Side-chain replacements in an antibody against an archaeal PRC-barrel protein

Target, a PRC-barrel domain-containing protein from Archaea: MNTDEERYEELFGKLVVNNYGRAIGLLEKLYIDRQTGMIKFLGVRLNNDAPEEIVSMFSVDDEGMLLVPKEYVLSMRDFVIIRTPRPEE

Starting antibody Fv: VH: EVQLVESGGGLVQPGRSLTLSCGASGFTFSYHPMHWVRQAPGKGLEWVSGIHGGGRPMGYADSVKGRFIISRDNAKNSLYLHMRSLTAEDTALYYCAKDDFDRKRRRSFIAYWGQGTLVTVSS VL: QSVLTQPPSVSAAPGQKVAISCSGSTSDFDLRPVSWYQQFPGTAPKLLLYDNNQRPSGIPDRFSGSKSGTSATLGITGLQTGDEAVYFCSTFEIFEEVRLFGGGTKLTVL

Folding the sequences together gives this model.
């Protein structure tokens, strides 16, 4: 029986994009809430050109991983898709 | 030169509401997390709340959770603290603080502090 | 129970050295660096060290820091009377996204 954690681990190394198609980085890590056992954050290794307006929404850990709360994840198929505010034009 | 100027403090009665403001200049406001930190007379520093540059709030100190709301207006370079149901325990000097001065490292620390605005909650 | 513990006070003579400790839980220190702040009476705090041991411009190298396990240490050598202040450690607790401060250590230079 697959858990959410096992499903997300199958996506390690996959591209993380926002809901407007901007690439952010690669999924490399999970942060689990010890009390609930549920995924709290996805750890994303940022691309050098990750958009600042997206990056400025989230915390970063000591290894430089962007910490995206699980509730921001919209889809987990070939890509990890996260919701963000619409970028300014 | 980074400048942070707090305002909106004053004497208020218990149970009332108050909104603090902080005007920021000298940096790209929307790129940087901002914080409120308070210090009761003769006491240490208590972090109240923070907010990411993009406007997503961080957590809140347990002592203020449910009563205080942090917000920012990036078009006005302004940080706010909306305080409700004030008690004597909220009496403090409230500092506006800017997180981080090196965006590429994305580390969390308070790089700059304002001079504070005093909130006194007393009958 | 996320609490950073510092000794309430330390003292030493001019020219000597002190170490100020800061202790936290594994979750407080695991993924986040420690920063240190200096506060003189009647003034706002000032950043003293960030990322455990990095000095911003204008902070002399007699101020140093380290972190090991669940403990961080601020070291001050060549103590001067102008170093009398309160020193706070701080870190960011990542899961609740809250910043913690230690209770502060009052340094007296005698």
């Amino acid at each position: 029986m697959n858990t959410d954690e096992e499903r997300y681990e199958e996506l390690f190394g996959k591209l993380v994009v926002n809901n407007y198609g901007r690439a952010i980085g690669l999924l490399e890590k999970l942060y689990i809430d010890r009390q609930t056992g549920m995924i709290k954050f996805l750890g994303v290794r940022l691309n050098n050109d990750a958009p600042e307006e997206i990056v400025s929404m989230f915390s970063v850990d000591d290894e430089g991983m962007l910490l995206v709360p699980k509730e921001y994840v919209l889809s987990m198929r070939d890509f990890v898709i996260i919701r963000t505010p619409r970028p300014e034009e | 030169e980074v400048q942070l100027v707090e305002s909106g403090g004053g004497l208020v009665q218990p149970g009332r509401s108050l909104t603090l403001s902080c005007g920021a200049s000298g940096f790209t406001f929307s790129y940087h997390p901002m914080h409120w930190v308070r210090q009761a007379p003769g006491k240490g520093l208590e972090w109240v709340s923070g907010i990411h540059g993009g406007g997503r709030p961080m957590g809140y100190a347990d002592s203020v959770k449910g009563r205080f709301i942090i917000s920012r207006d990036n078009a006005k370079n302004s940080l706010y603290l909306h305080m409700r149901s004030l008690t004597a325990e909220d009496t403090a000097l409230y500092y506006c603080a800017k997180d981080d001065f090196d965006r590429k490292r994305r580390r969390s620390f308070i790089a700059y502090w304002g001079q504070g605005t005093l909130v006194t909650v007393s009958s | 129970q996320s609490v950073l513990t510092q000794p309430p006070s330390v003292s030493a003579a001019p020219g000597q050295k002190v170490a100020i400790s800061c202790s936290g839980s594994t979750s407080d220190f695991d993924l986040r660096p420690v920063s240190w702040y200096q506060q003189f009476p009647g003034t706002a705090p000032k950043l003293l060290l960030y990322d455990n041991n990095q000095r911003p411009s204008g902070i002399p190298d007699r101020f140093s820091g380290s972190k090991s396990g669940t403990s961080a240490t601020l070291g001050i050598t060549g103590l001067q009377t102008g170093d009398e202040a309160v020193y706070f450690c701080s870190t960011f607790e990542i899961f609740e996204e809250v910043r913690l401060f230690g209770g502060g250590t009052k340094l007296t230079v005698l």

Antibody residues are marked HC (heavy chain) or LC (light chain), and unmarked residues belong to the target. Numbering is sequential along each chain. All structures and outcomes here were predicted by a model, and binding was never measured.

The site comprised a helix from Glu52 to Met57, the loop that follows it, and neighbouring strands. In the starting design, CDR-H2 lay against the end of the helix, CDR-H3 and CDR-L1 met the acidic loop around Asp62, and CDR-L3 covered the strand residues Tyr31, Lys40, Phe41 and Leu67.

1. The first candidate combined HC G53E, G54F and R56K with LC L31M. Both glycines had hydrogen-bonded to Ser56, HC Arg56 had held the Met57 backbone and leaned on Tyr72, and LC Leu31 had grazed Asp62. It ranked far lower than the starting design. The model could not place it reliably, so the cause was unclear, though crowding in CDR-H2 was plausible.

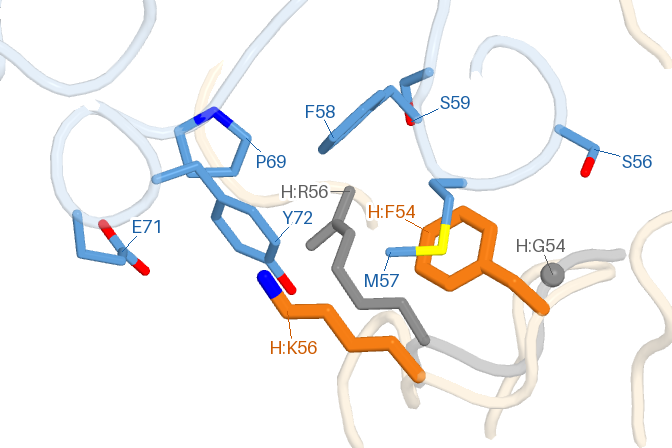
HC R56K and G54F, overlaid on the earlier pose near Ser56, Met57 and Tyr72, with old side chains gray, new ones orange and target residues blue. Here and below, any dashes link polar atoms that lie close in one sampled model; a bond that most other predictions lack is treated as absent in the text.

2. HC G53L and R103L were tried with LC P33S. The original residues had supplied, respectively, a backbone hydrogen bond to Ser56, a salt bridge to Glu52 and contact with Asp62. This candidate ranked far lower. HC Leu53 rested against Ser56, but the backbone bonds from HC positions 53 and 54 disappeared, as did the salt bridge and the proline's contact. Any of these losses may have contributed.

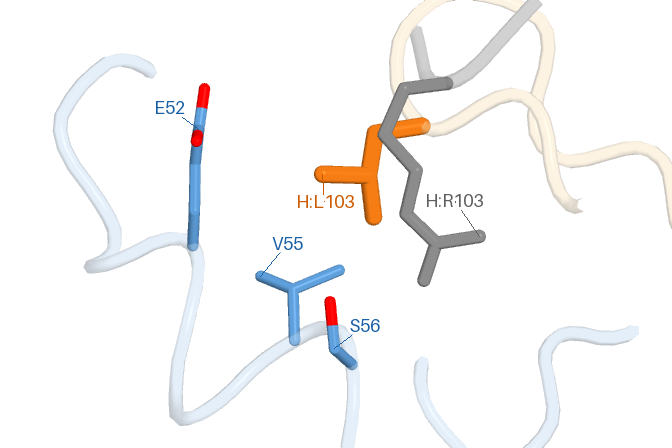
HC R103L beside Glu52, Val55 and Ser56.

3. HC G53A and R106E came with LC F95V. The glycine had bonded to Ser56, the arginine had lain against Val60, and the phenylalanine had covered Tyr31 and Lys40. The result ranked far lower, with no dependable binding geometry. A new negative charge near the acidic loop was one possible cause.

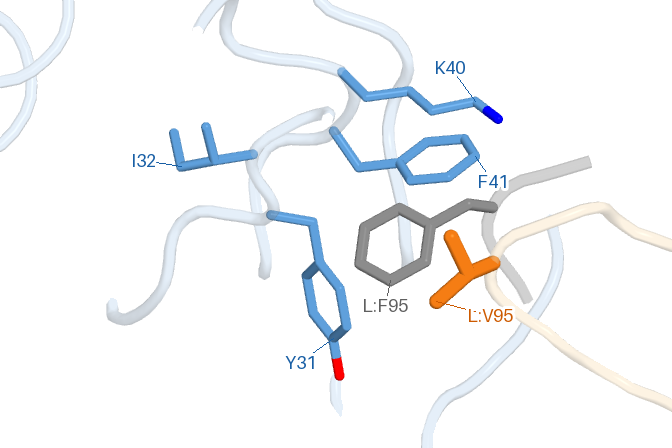
LC F95V beside Tyr31, Lys40 and Phe41.

4. HC S30L, HC R103Y and LC E97S replaced a serine that brushed Ser56, the arginine paired with Glu52, and a glutamate that touched Phe41 and hydrogen-bonded to Ser59. Together they ranked far lower. The predicted complex was too uncertain to show why.

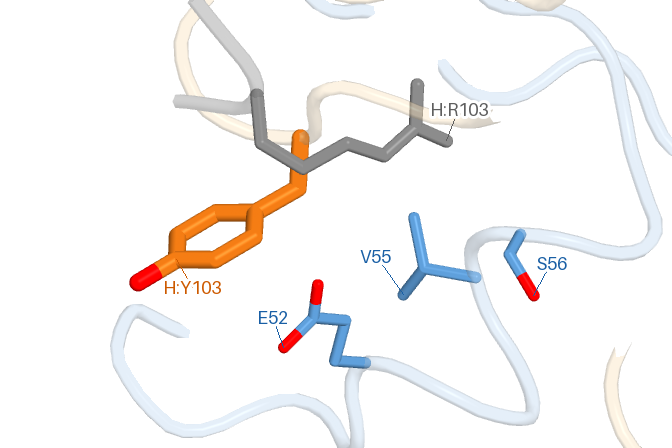
HC R103Y near Glu52, Val55 and Ser56.

5. HC R56Q changed only the arginine that bonded to the Met57 backbone and rested on Tyr72. The candidate ranked far lower and could not be placed with confidence. Glutamine is shorter and uncharged, so arginine's reach and its guanidinium group probably helped anchor CDR-H2.

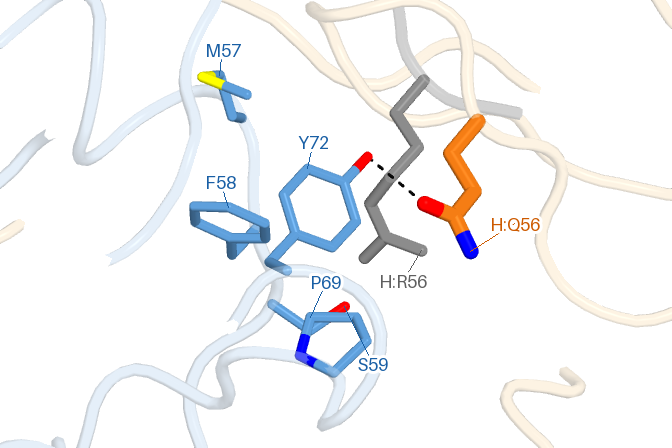
HC R56Q near Met57, Pro69 and Tyr72.

6. HC R56Y was combined with LC F92D and F95R. The arginine had engaged Met57 and Tyr72, LC Phe92 had skimmed Ser59, and LC Phe95 had covered Tyr31 and Lys40. This set ranked far lower, and no reliable arrangement emerged. Losing HC Arg56 may have been enough, although the new LC charges could also have hurt.

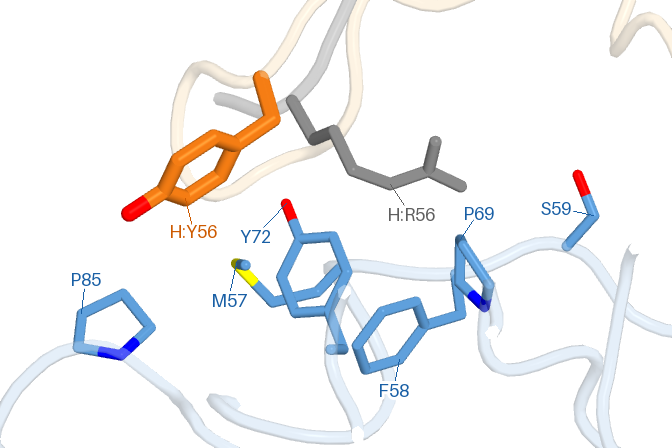
HC R56Y, overlaid on the earlier pose near Met57 and Tyr72.

7. This candidate carried HC H52L, G54D, R103K and R107K. The histidine had lain along Met57, Phe58 and Ser59, the glycine had bonded to Ser56, and the arginines had engaged Glu52 and Asp62. It ranked far lower. With its placement uncertain, no single replacement could be blamed.

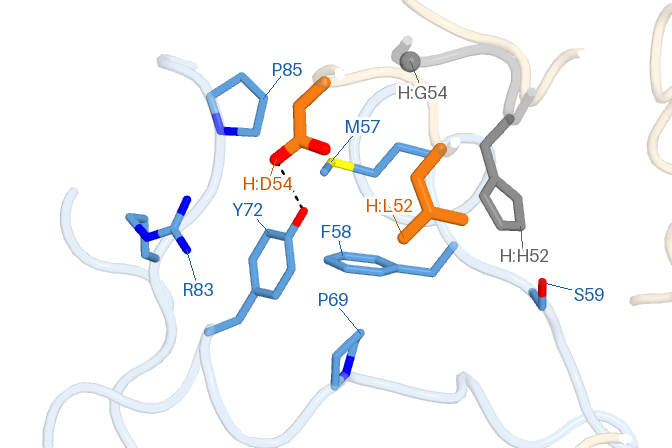
HC H52L and G54D near Met57, Phe58, Ser59 and Tyr72.

8. HC R56Y, R103Y and R107N, with LC R32V, replaced arginines that had contacted Met57, Tyr72, Glu52, Val60 and Asp62. The combination ranked far lower and gave no trustworthy pose. Besides the loss of HC Arg56, removing so much positive charge probably suited this acidic surface poorly.

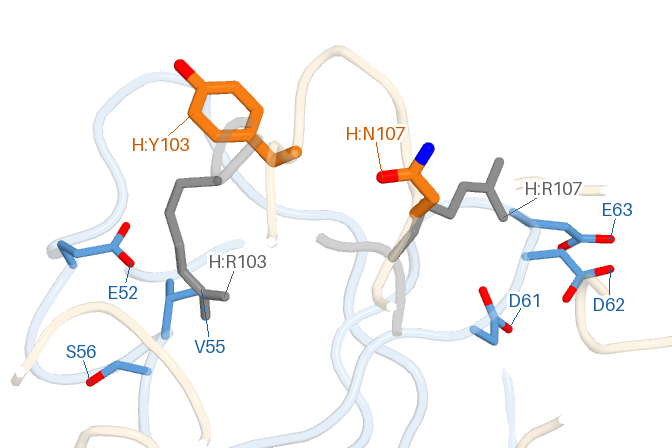
HC R103Y and R107N, overlaid on the earlier pose near Glu52 and Asp62.

9. HC Y31K, G53A and R106G altered residues that had contacted Glu52, Ser56 and Val60, respectively. The candidate ranked about level with the starting design, which remained the best design so far. HC Ala53 kept the backbone bond to Ser56, suggesting that a methyl group could fit there. HC Lys31 found no lasting partner and HC Gly106 only skimmed the loop, but new contacts from HC Arg56 to Phe58 and HC Arg103 to Leu46 may have compensated.

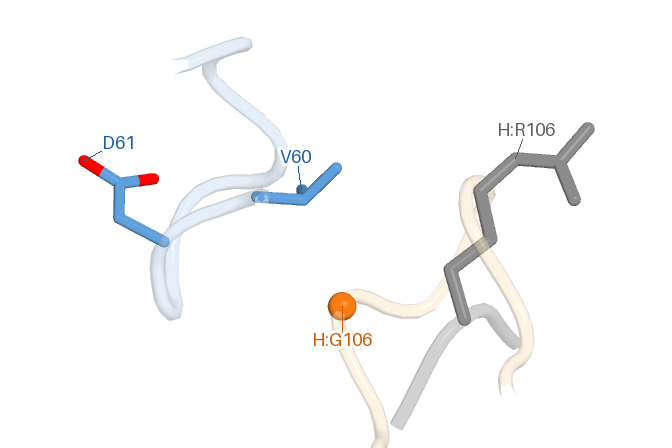
HC R106G near Val60 and Asp61, with the old binder overlaid on the new pose.

10. LC L31I, I94H and E97H were made together. The leucine had grazed Asp62, the isoleucine had sat against Asp61 and Leu67, and the glutamate had engaged Phe41 and Ser59. This candidate ranked far lower, and its modelled position was too doubtful to explain the drop.

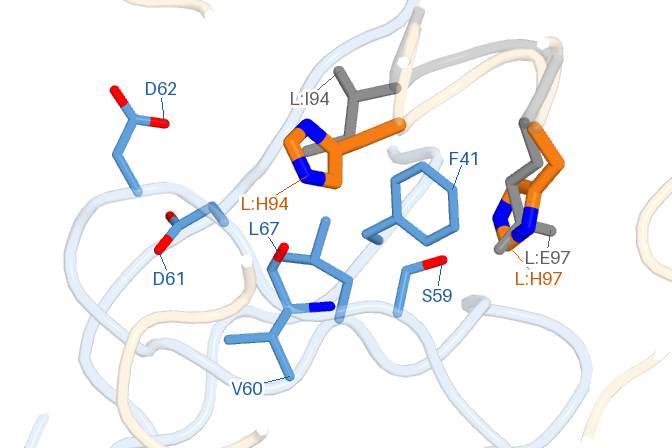
LC I94H and E97H, overlaid on the earlier pose near Phe41, Ser59, Asp61 and Leu67.

11. LC F95M replaced the phenylalanine that covered Tyr31 and Lys40 and bonded to Lys40 through its backbone. It ranked higher and became the best design so far. Methionine kept those contacts and also reached Ile32, Asp33 and Phe41, probably because a flexible hydrophobic chain followed the strand surface better than a rigid ring. The gain came even though LC Glu96 approached the like-charged Asp33 and HC Arg107 no longer rested on Asp62.

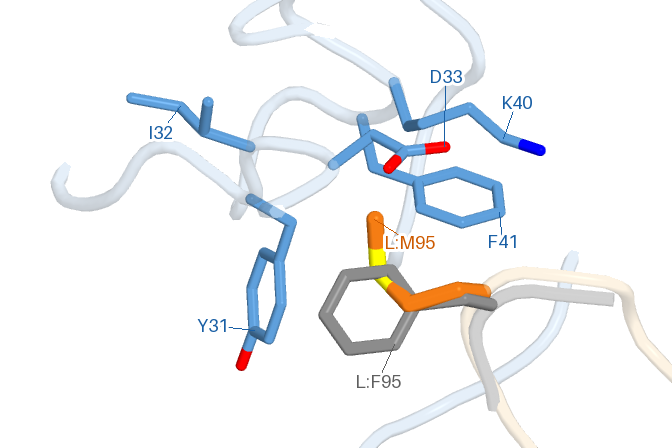
LC F95M beside Tyr31, Ile32, Asp33, Lys40 and Phe41.

12. On that background, HC R56K joined LC D28E, D30L and R32F. HC Arg56 had held Met57 and Tyr72, LC Asp28 had brushed Arg34, LC Asp30 had lacked a regular partner, and LC Arg32 had formed a salt bridge with Asp62. The candidate ranked far lower, without a reliable pose. Lysine may have been a poor substitute for arginine despite its charge, and phenylalanine could not form the salt bridge, but these effects were not separated.

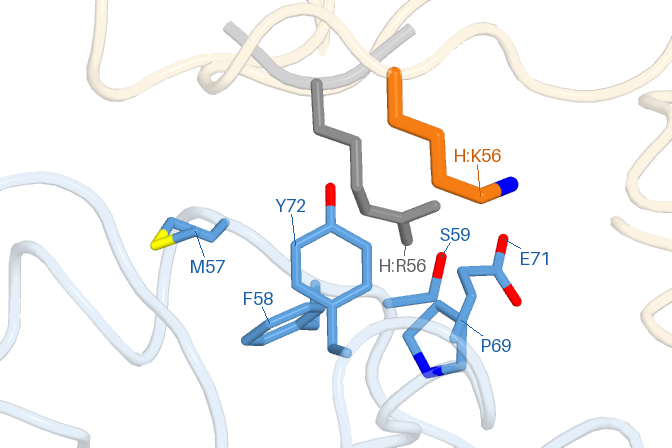
HC R56K near Met57, Glu71 and Tyr72.

13. HC Y31H and P33V were paired with LC L31K. Of the old residues, only HC Tyr31 had made consistent contact, against Glu52. The candidate ranked higher, and all three replacements were carried forward. The antibody shifted: HC His31 met Glu52 and Glu53, HC Val33 grazed Ser56, and LC Lys31 brushed Asp62. Elsewhere, HC Phe101 reached Val55, HC Arg56 reached Pro69 and HC His52 bonded to the Ser59 backbone, while HC Gly54 released Ser56. The benefit may have come from this overall reseating.

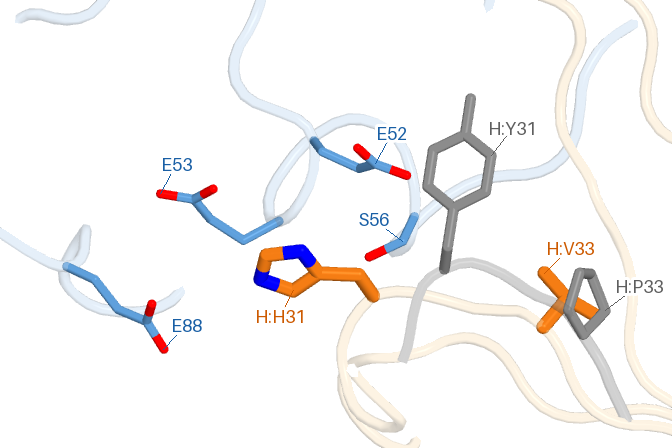
HC Y31H and P33V near Glu52, Glu53 and Ser56.

14. HC H52Y replaced the histidine that now lay against Met57 and Phe58 and hydrogen-bonded to Ser59. It ranked far lower than the best design so far. Tyrosine touched the same residues but lost the hydrogen bonds, and the pose moved, separating HC His31 from Glu53 and HC Phe101 from Val55. The larger ring apparently fitted poorly in these surroundings.

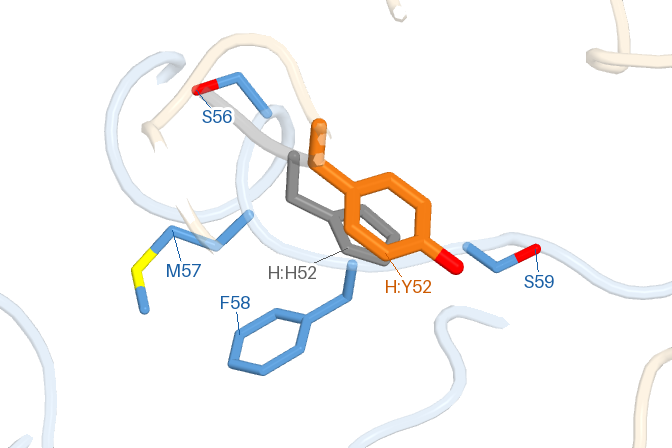
HC H52Y beside Met57, Phe58 and Ser59.

15. HC H52Y was then combined with HC D100S, HC S108A and LC I94Y. HC His52 had engaged Met57 through Ser59, HC Asp100 had made no lasting contact, HC Ser108 had skimmed Val60, and LC Ile94 had touched Tyr31, Asp61, Asp62 and Leu67. This candidate ranked higher, and all four replacements were kept. HC Tyr52 now lay on Phe58 and Pro69, HC Ala108 lightly met Phe58 through Val60, HC Ser100 stayed out of steady contact, and LC Tyr94 retained the isoleucine's partners. HC His31 left Glu52 and gained a backbone bond to Met57, while HC Gly53 lost its bond to Ser56. The accompanying replacements may have let HC Tyr52 settle differently, but none was tested alone.

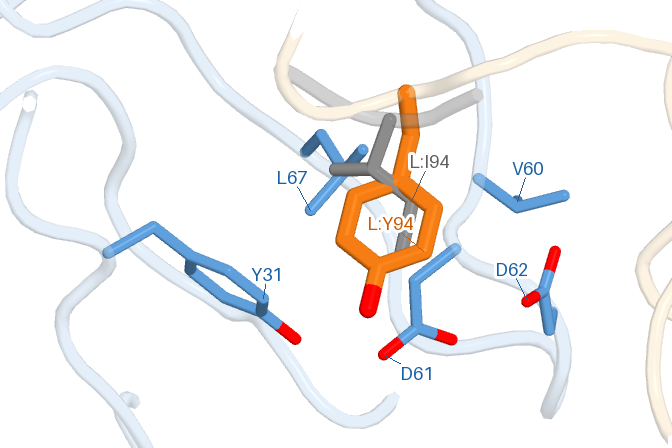
LC I94Y beside Tyr31, Asp61, Asp62 and Leu67.

Candidate 15 was the best overall, ranking far higher than the start with a confidently predicted interface. It carried HC Y31H, P33V, H52Y, D100S and S108A, and LC L31K, I94Y and F95M.

Final design: VH: EVQLVESGGGLVQPGRSLTLSCGASGFTFSHHVMHWVRQAPGKGLEWVSGIYGGGRPMGYADSVKGRFIISRDNAKNSLYLHMRSLTAEDTALYYCAKDSFDRKRRRAFIAYWGQGTLVTVSS VL: QSVLTQPPSVSAAPGQKVAISCSGSTSDFDKRPVSWYQQFPGTAPKLLLYDNNQRPSGIPDRFSGSKSGTSATLGITGLQTGDEAVYFCSTFEYMEEVRLFGGGTKLTVL

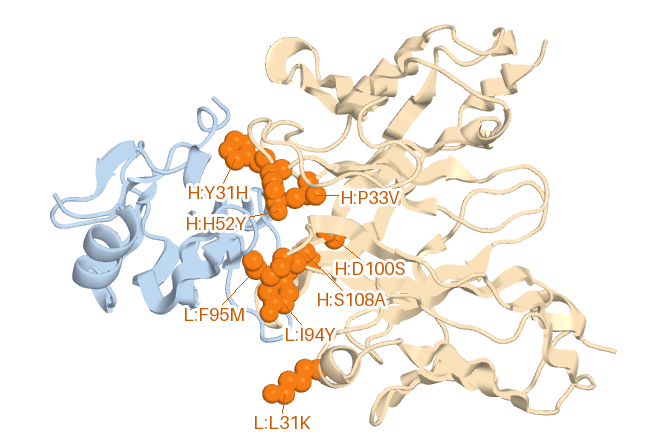
The whole final complex, with the target pale blue, the antibody pale orange and the changed side chains as orange spheres.

The predictions favored arginine at HC 56, which finally lay against Pro69 and Tyr72 and formed a salt bridge with Glu71. They also favored a basic face toward the acidic loop, with LC Lys31 at Glu63 and both LC Arg32 and HC Arg107 at Asp62. Around the helix, the interface rested on backbone bonds from HC His31, HC Val33 and HC Gly53 to Ser56 and Met57, with HC Phe101 and HC Arg103 against Val55. Over the strands, flexible, hydrophobic methionine at LC 95 was the only gain traced to a single replacement. It sat beside an aromatic residue at LC 94 and an acidic one at LC 97, which paired with Lys40.

The predictions argued against replacing HC Arg56 or introducing HC Tyr52 on its own. Large side chains at HC 53 and replacements of HC Gly54, HC Arg103 or LC Glu97 also appeared only in far lower-ranked candidates, but always alongside other changes, so those warnings were less certain.